# Side-chain changes in a minibinder for a Bacteroidota cytidine deaminase

The target is a cytidine deaminase from Bacteroidota, an enzyme that converts cytidine to uridine. Its site combines a helical surface with neighbouring loops, and the binder is an 83-residue minibinder. All structures and effects on binding come from computational prediction, not measurement.

Target sequence: MEKTFSFTYQSLVLDDLPKADGDLCRMALQTTHGSYAPYSQFEVGAALRLSNGETVTGANQENASYPCGTCAERTALNYARTVWPDVNIEAIAVAAMQQDTVTGTPPYPCGLCRQSLAEVEHRQGTPIRVMLVAADEVLVFSSAECLLPLAFHSTDGHF

Starting binder sequence: GEEYEDLSPEEQIAYRAAMRDFKRRLRELLAEAKAEGMSEEDVEEAAYRIEREVLRKYGAEEQPFFSRQFRLVIEADIFMAFQ

Folding the sequences together gives this model.
Amino acid sequence: MEKTFSFTYQSLVLDDLPKADGDLCRMALQTTHGSYAPYSQFEVGAALRLSNGETVTGANQENASYPCGTCAERTALNYARTVWPDVNIEAIAVAAMQQDTVTGTPPYPCGLCRQSLAEVEHRQGTPIRVMLVAADEVLVFSSAECLLPLAFHSTDGHF
Amino acid sequence: GEEYEDLSPEEQIAYRAAMRDFKRRLRELLAEAKAEGMSEEDVEEAAYRIEREVLRKYGAEEQPFFSRQFRLVIEADIFMAFQ
Repeated sequence: MEKTFSFTYQSLVLDDLPKADGDLCRMALQTTHGSYAPYSQFEVGAALRLSNGETVTGANQENASYPCGTCAERTALNYARTVWPDVNIEAIAVAAMQQDTVTGTPPYPCGLCRQSLAEVEHRQGTPIRVMLVAADEVLVFSSAECLLPLAFHSTDGHF
Repeated sequence: GEEYEDLSPEEQIAYRAAMRDFKRRLRELLAEAKAEGMSEEDVEEAAYRIEREVLRKYGAEEQPFFSRQFRLVIEADIFMAFQ
């Protein structure tokens, strides 16, 4: 028996987003200023909206030893999960600048960041809205699962 | 479409210099705005004046790529300043 996974996503103009979503995207854009990216020149900002009304931001922090670097998404996620471990994450916005330019290509998360989002989404049991900000569009996904179908996670918290 | 990579090498150099100059002027405006209690509307108007001055300085008044990028920065930075 064949099984199919499918999803739809939106491409919207930043100014046409609902206010809360547009505001989060602007936070992500501004947060790129906090990036440390001397090796790639790819400056990424992320902003989270939590169900308790808090927002959390993070920017990528590169390292000469690349495995020591941390992406923007994980920087924000780890802080939010530390400070508010019982609060759901409603949404994340991600933006990037390169060559002093908001990128035309949406900042698709790397596999590590997709798995990090998937873990939080699985644990909280509610979807995380994902918004990827580009110069001429914002891609909107209803959940992190859209970006990593059939993600690895433990059953019952065991390996 | 119009991307950074679609600019000539000369335009890319001008763009990066212009954006650095613009960001510096915008940062100075936002610091002044905080000190003097300027309204968001007055800051937006001043930011768009800075945009026009920078475009003129770098000969980019007819390059929509520059202004589109500058406006994304304006909207983000002013939003954060008046949140």

At the start, binder helix 3 lies along target helix residues D23, R26, M27 and Q30 and reaches target loop residues T101, V102, A135 and D136. Binder helix 1 meets the target loop at Q99, D100 and T101. Every change is to the binder, and each variant is built on and compared with the reference, the best design up to that point.

## Helix 3 and the surface beneath it

Per the model, binding after L72F moves downward. In the reference, L72 of helix 3 packs against target V102 and A135, whereas the variant cannot be placed with confidence. The larger, more rigid ring may not fit between these small nonpolar side chains.

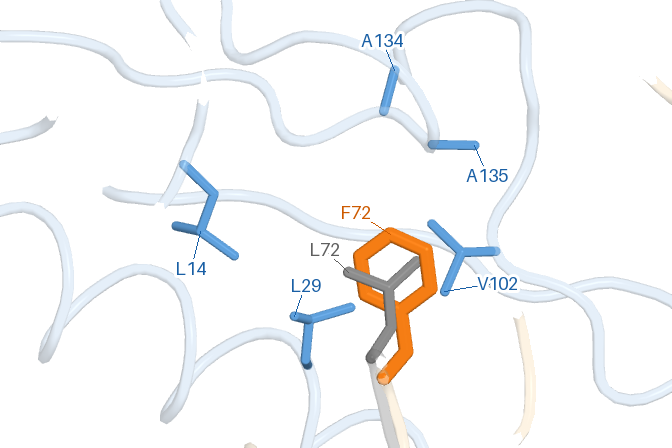
L72F near target L29, V102 and A135, with the old side chain in gray, the new one in orange and target residues in blue. Throughout, dashed lines are the polar contacts of just the one model drawn; a bond that most other predictions lack is treated as absent in the text.

Following Q69E, the binder is predicted to bind far more weakly. Q69, also in helix 3, rests against target T101 and V102 and hydrogen-bonds to the V102 backbone. The variant has no reliable pose. Glutamate has nearly the same shape, but it adds a charge and lacks the amide hydrogen-bond donor, which may explain the loss.

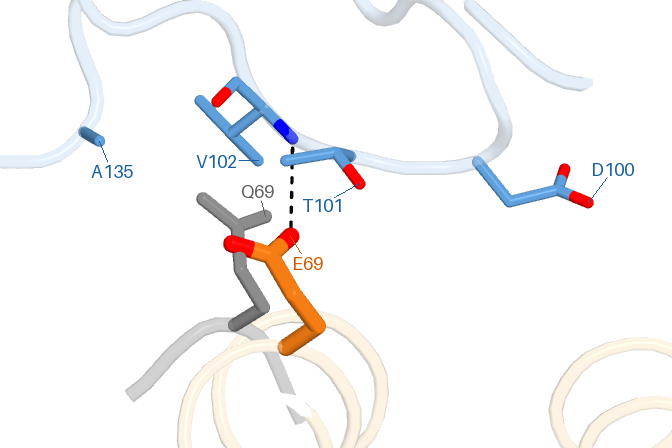
Q69E near target D100, T101 and V102.

The F79V substitution greatly enhances predicted affinity. Near the end of helix 3, valine keeps the ring's contacts with target D23, R26 and M27. Binder Q83 now reaches target M27, and binder E75 is no longer close to the like-charged target D15, although binder D77 loses a hydrogen bond to target H33. The smaller side chain probably lets the helix settle better. This variant becomes the reference.

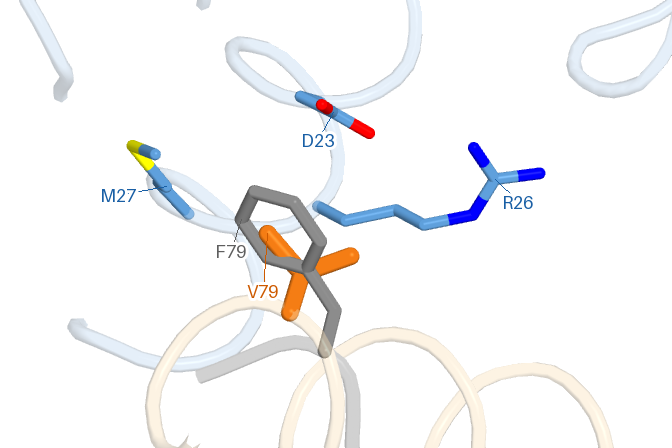
F79V near target D23, R26 and M27.

Modelled binding after Q69N falls sharply. The shorter asparagine only grazes target T101 and V102, and the hydrogen bond to the V102 backbone disappears. Binder L72 also loses target A135, and binder E3 loses the bond it makes to the target G104 backbone in the reference. An amide apparently needs glutamine's reach to serve here.

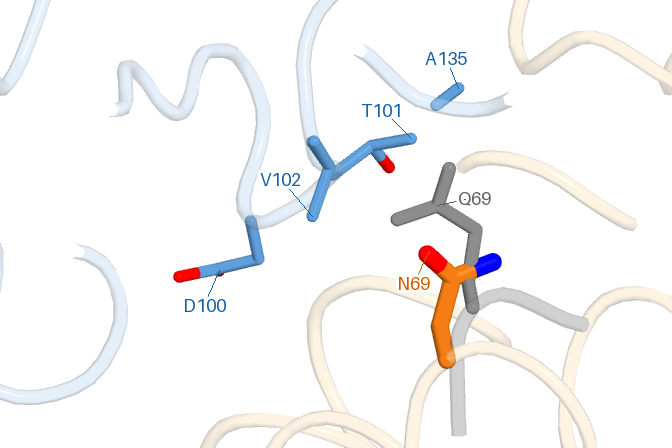
Q69N near target T101, V102 and A135.

With M19E, L72Q and A76M, the binder is expected to bind much more weakly. In the reference, M19 of helix 1 packs against target D100, L72 against target V102 and A135, and A76 against target R26, L29 and Q30. No dependable pose emerges for the variant. Repulsion from D100, polarity at a nonpolar contact and crowding at position 76 are all plausible causes, but they cannot be separated.

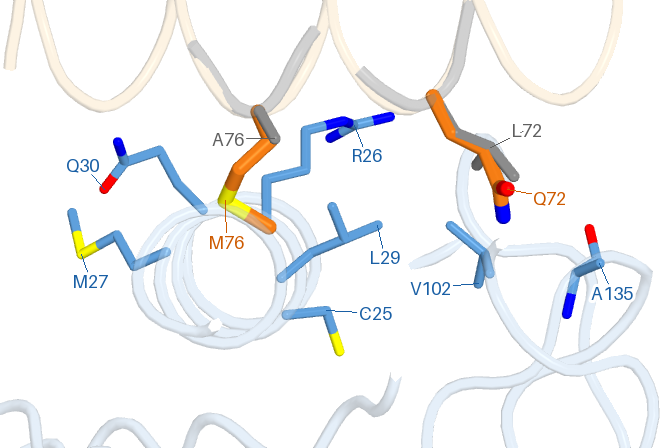
A76M and L72Q near target R26, L29, Q30, V102 and A135, with the variant laid onto the earlier design's pose.

D77S reduces computed affinity. Binder D77 sits at the edge of the interface, brushing target Q30 and H33, and serine brushes only Q30. Contact with target L29 passes from binder A76 to L72. These small shifts do not clearly explain the decline.

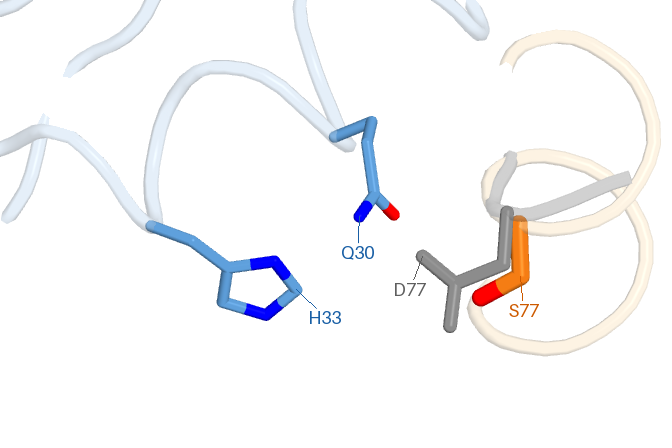
D77S near target Q30 and H33.

## Helix 1 and the N-terminal loop

Predicted binding after R16K, R20Y and D77S moves downward. In helix 1, K16 packs against and hydrogen-bonds to target Q99, which R16 only skims, while position 20 makes no stable contact before or after. Binder E3 gains hydrogen bonds to target T105, but binder R68 loses its salt bridge to target D136, and A76 leaves target L29 and Q30. Since D77S is unfavorable alone, the helix 1 changes need not be responsible.

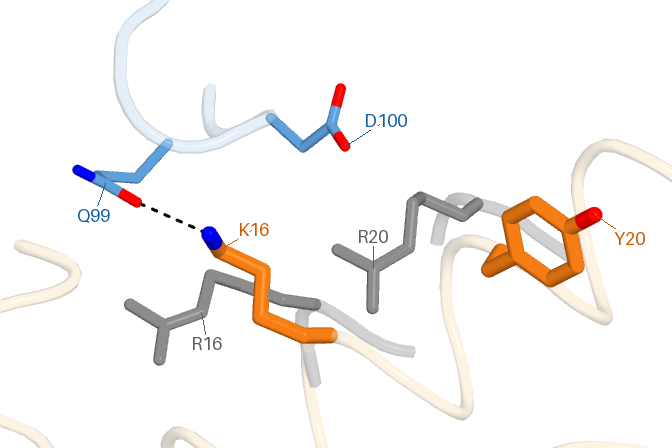
R16K and R20Y near target Q99 and D100.

Following E3L, F22L and E32R, the binder is predicted to bind far more strongly. In the N-terminal loop, L3 gives up glutamate's hydrogen bond to the target G104 backbone and keeps only a glancing contact. Positions 22 and 32 of helix 1 have no lasting target contact in either design. Binder R16 now packs against target Q99 and D100 and forms a salt bridge with D100, while binder K23 loses its own. The gain may reflect a better seating of helix 1, but no single change can be credited. All three pass into the new reference.

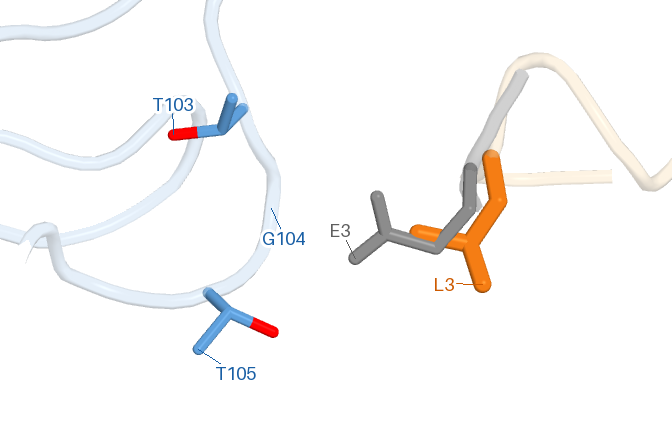
E3L near target T103, G104 and T105.

## Helix 3 and the periphery

The V79E substitution strongly reduces modelled affinity. Glutamate still touches target D23 and R26, but it loses valine's contact with M27 and sets a negative charge beside D23. Binder E75 gains a salt bridge to target R26 while also approaching the acidic target D15. Repulsion and lost nonpolar packing probably outweigh the new ion pair.

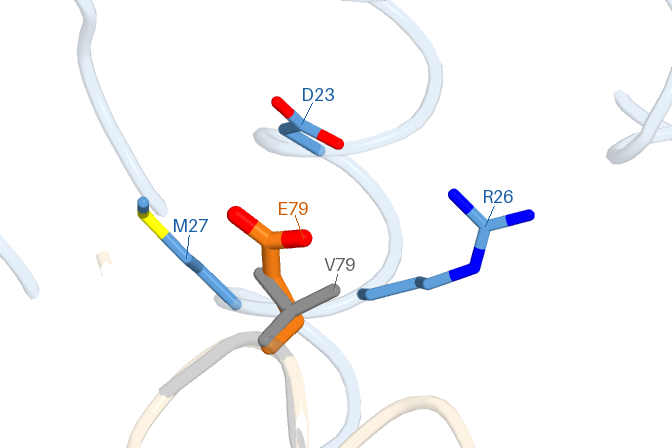
V79E near target D23, R26 and M27.

Per the model, binding after A35R, Q63N and S67R stays about level. These positions lie in helix 1, a loop and helix 3, respectively, and neither the old nor the new side chains engage the target consistently. The reference is retained.

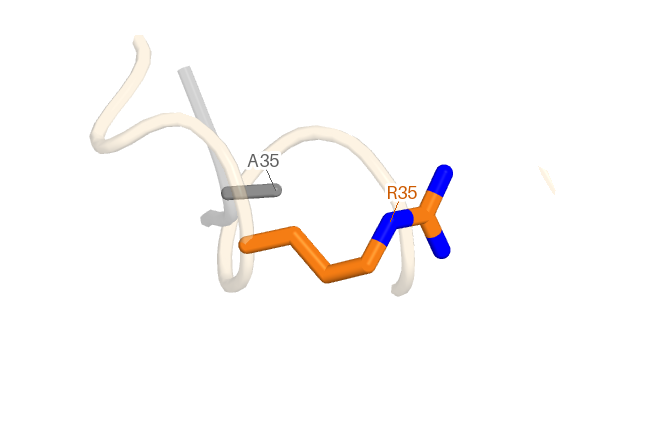
A35R, with no target residue close enough to be drawn.

With Y4D, M19N and M80H, the binder is expected to bind far more weakly. D4, in the N-terminal loop, drops tyrosine's contact with target Q99, while N19 still touches target D100. In helix 3, H80 hydrogen-bonds to target Q30 but abandons methionine's packing against M27. Binder Y15 also loses its bond to target T101, and R16 its packing on the same loop, although binder K23 regains its salt bridge. Both ends of the interface appear to loosen, and the cause cannot be narrowed to one change.

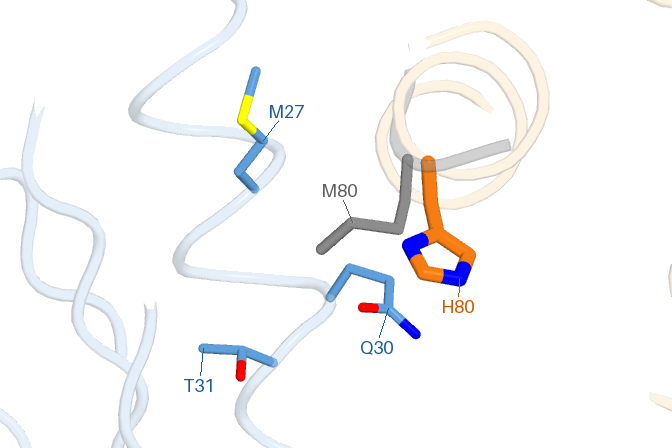
M80H near target M27, Q30 and T31.

A81L is roughly neutral with respect to predicted affinity. Although it adjoins M80 in helix 3, position 81 makes no stable target contact as alanine or leucine, so the added nonpolar surface seems to go unused. The change is not kept.

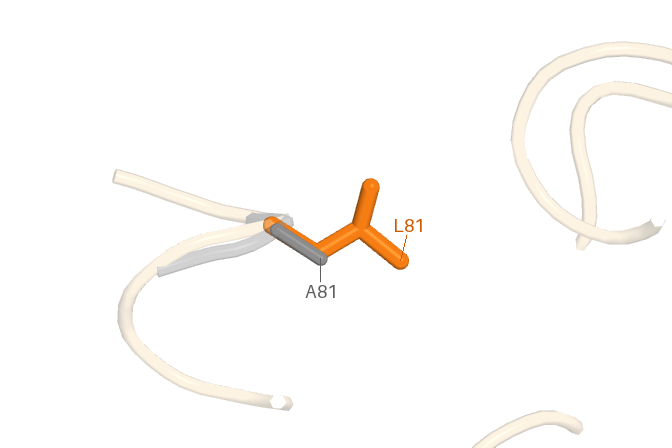
A81L, with no target residue close enough to be drawn.

Computed binding after R27K, A35R and E51M moves neither up nor down appreciably. These binder positions, in helices 1 and 2, remain outside the interface. The salt bridge from binder K23 to target D100 returns without evident benefit, and the reference stands.

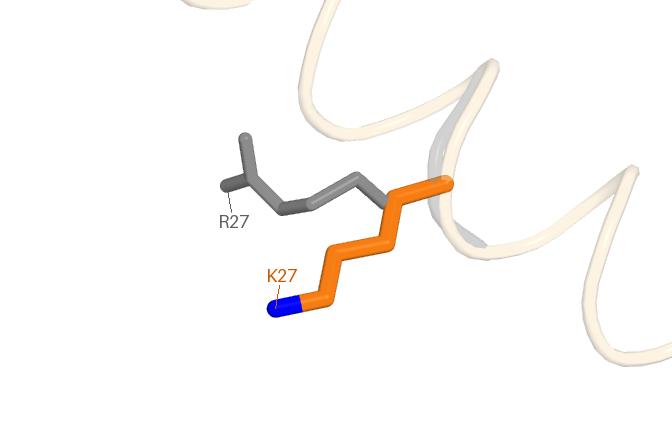
R27K, with no target residue close enough to be drawn.

## Contacts with the target's loop and helix

Following Y15M, F65W and M80R, the binder is predicted to bind much more weakly. In helix 1, Y15 packs against target D100 and hydrogen-bonds to its backbone and to T101, whereas methionine only packs against T101. W65 in helix 3 preserves phenylalanine's contact with target T101. R80, like H80, trades target M27 for a hydrogen bond to Q30. The lost tyrosine bonds and methionine packing are both plausible contributors.

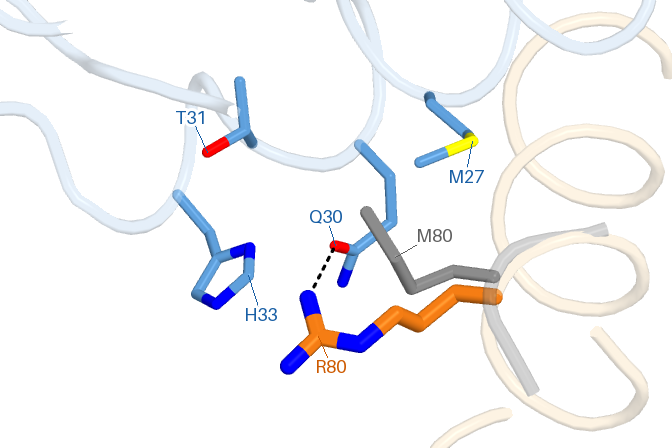
M80R near target M27, Q30 and T31.

Together, R16L, F65L and R68D greatly reduce modelled affinity. L16 keeps target Q99 but loses both the packing and the salt bridge with D100. In helix 3, L65 no longer reaches target T101, and D68 loses arginine's faint contact with target D136. The binder shifts, and its L72 leaves target A135. Removing positive charge near acidic loops and shrinking a packing residue may both play a part.

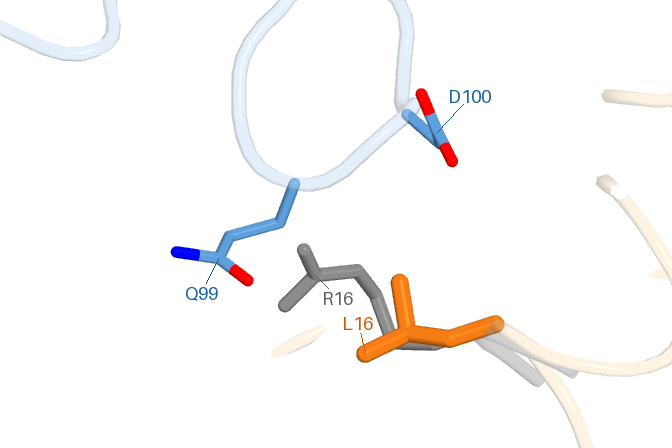
R16L near target Q99 and D100.

Predicted binding after R16S, Q69M and Q83D drops steeply. S16 hardly reaches target Q99 and D100, and the salt bridge is gone. M69 packs against target V102 but loses T101 and the backbone hydrogen bond, while the C-terminal D83 still touches target M27. Binder F65 and L72 also lose their target contacts. The result fits a need for glutamine at position 69, although this variant does not isolate it.

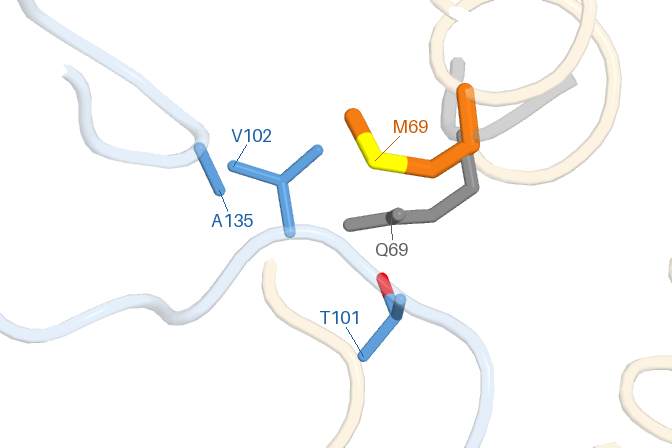
Q69M near target T101, V102 and A135.

With Q69I, the binder is expected to bind far more weakly. Isoleucine only skims target T101, V102 and A135 and cannot replace glutamine's hydrogen bond. Binder R16 loses target D100 and F65 loses target T101, despite a new bond from binder R68 to the target A135 backbone. Q69 thus appears to help hold neighbouring contacts in place.

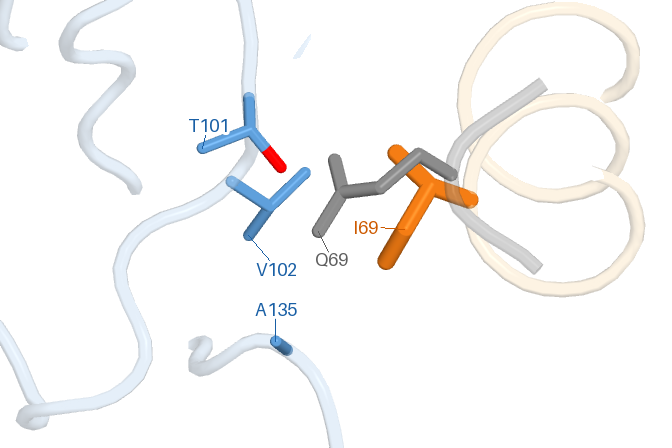
Q69I near target T101, V102 and A135.

The combination of R16K, V79K and M80L strongly reduces computed affinity. K16 hydrogen-bonds to target Q99 but loses D100. K79 forms a salt bridge with target D23, yet lies near the positive target K19. Unlike the residues they replace, neither K79 nor L80 packs against target M27, and binder A76 loses target L29. The new ion pair apparently cannot offset these combined losses.

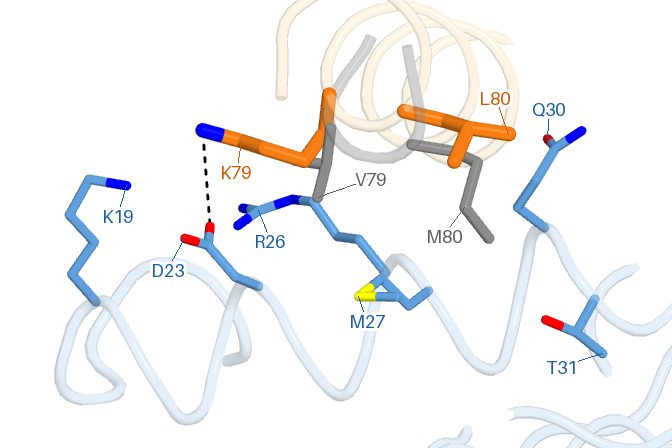
V79K and M80L near target K19, D23, R26, M27 and Q30.

## The overall interface

The best design carries F79V together with E3L, F22L and E32R. It has a confidently modelled interface and is predicted to bind far better than the starting design.

Final binder sequence: GELYEDLSPEEQIAYRAAMRDLKRRLRELLARAKAEGMSEEDVEEAAYRIEREVLRKYGAEEQPFFSRQFRLVIEADIVMAFQ

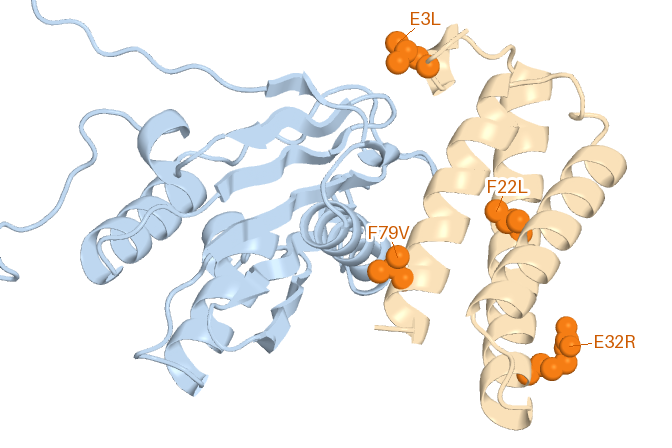
The whole final complex, with the target in pale blue, the binder in pale orange and side chains that differ from the start as orange spheres.

At the target loop, the predictions favor glutamine at binder position 69, with the reach and neutral amide to bond to the V102 backbone. Shorter, charged and nonpolar replacements all fare much worse. Beside it, they favor leucine over a larger ring at position 72, against target V102 and A135. Variants with several changes suggest, less firmly, keeping an aromatic residue at 65 against target T101, Y15 for hydrogen bonds to target D100 and T101, and R16 for its salt bridge to D100. Binder Y4, M19 and R20 complete this patch in the final model.

At the target helix, the predictions favor a compact nonpolar residue at binder position 79, with valine preferred to phenylalanine or, on the variants tested, to either charge. Small A76 and flexible, nonpolar M80 also appear worth keeping, though each is changed only in combination, and aspartate is preferred to serine at 77. Changes to avoid are those that give up packing against target M27 for a polar contact, disturb the bond to the V102 backbone, or rely on an added salt bridge to make up for lost fit.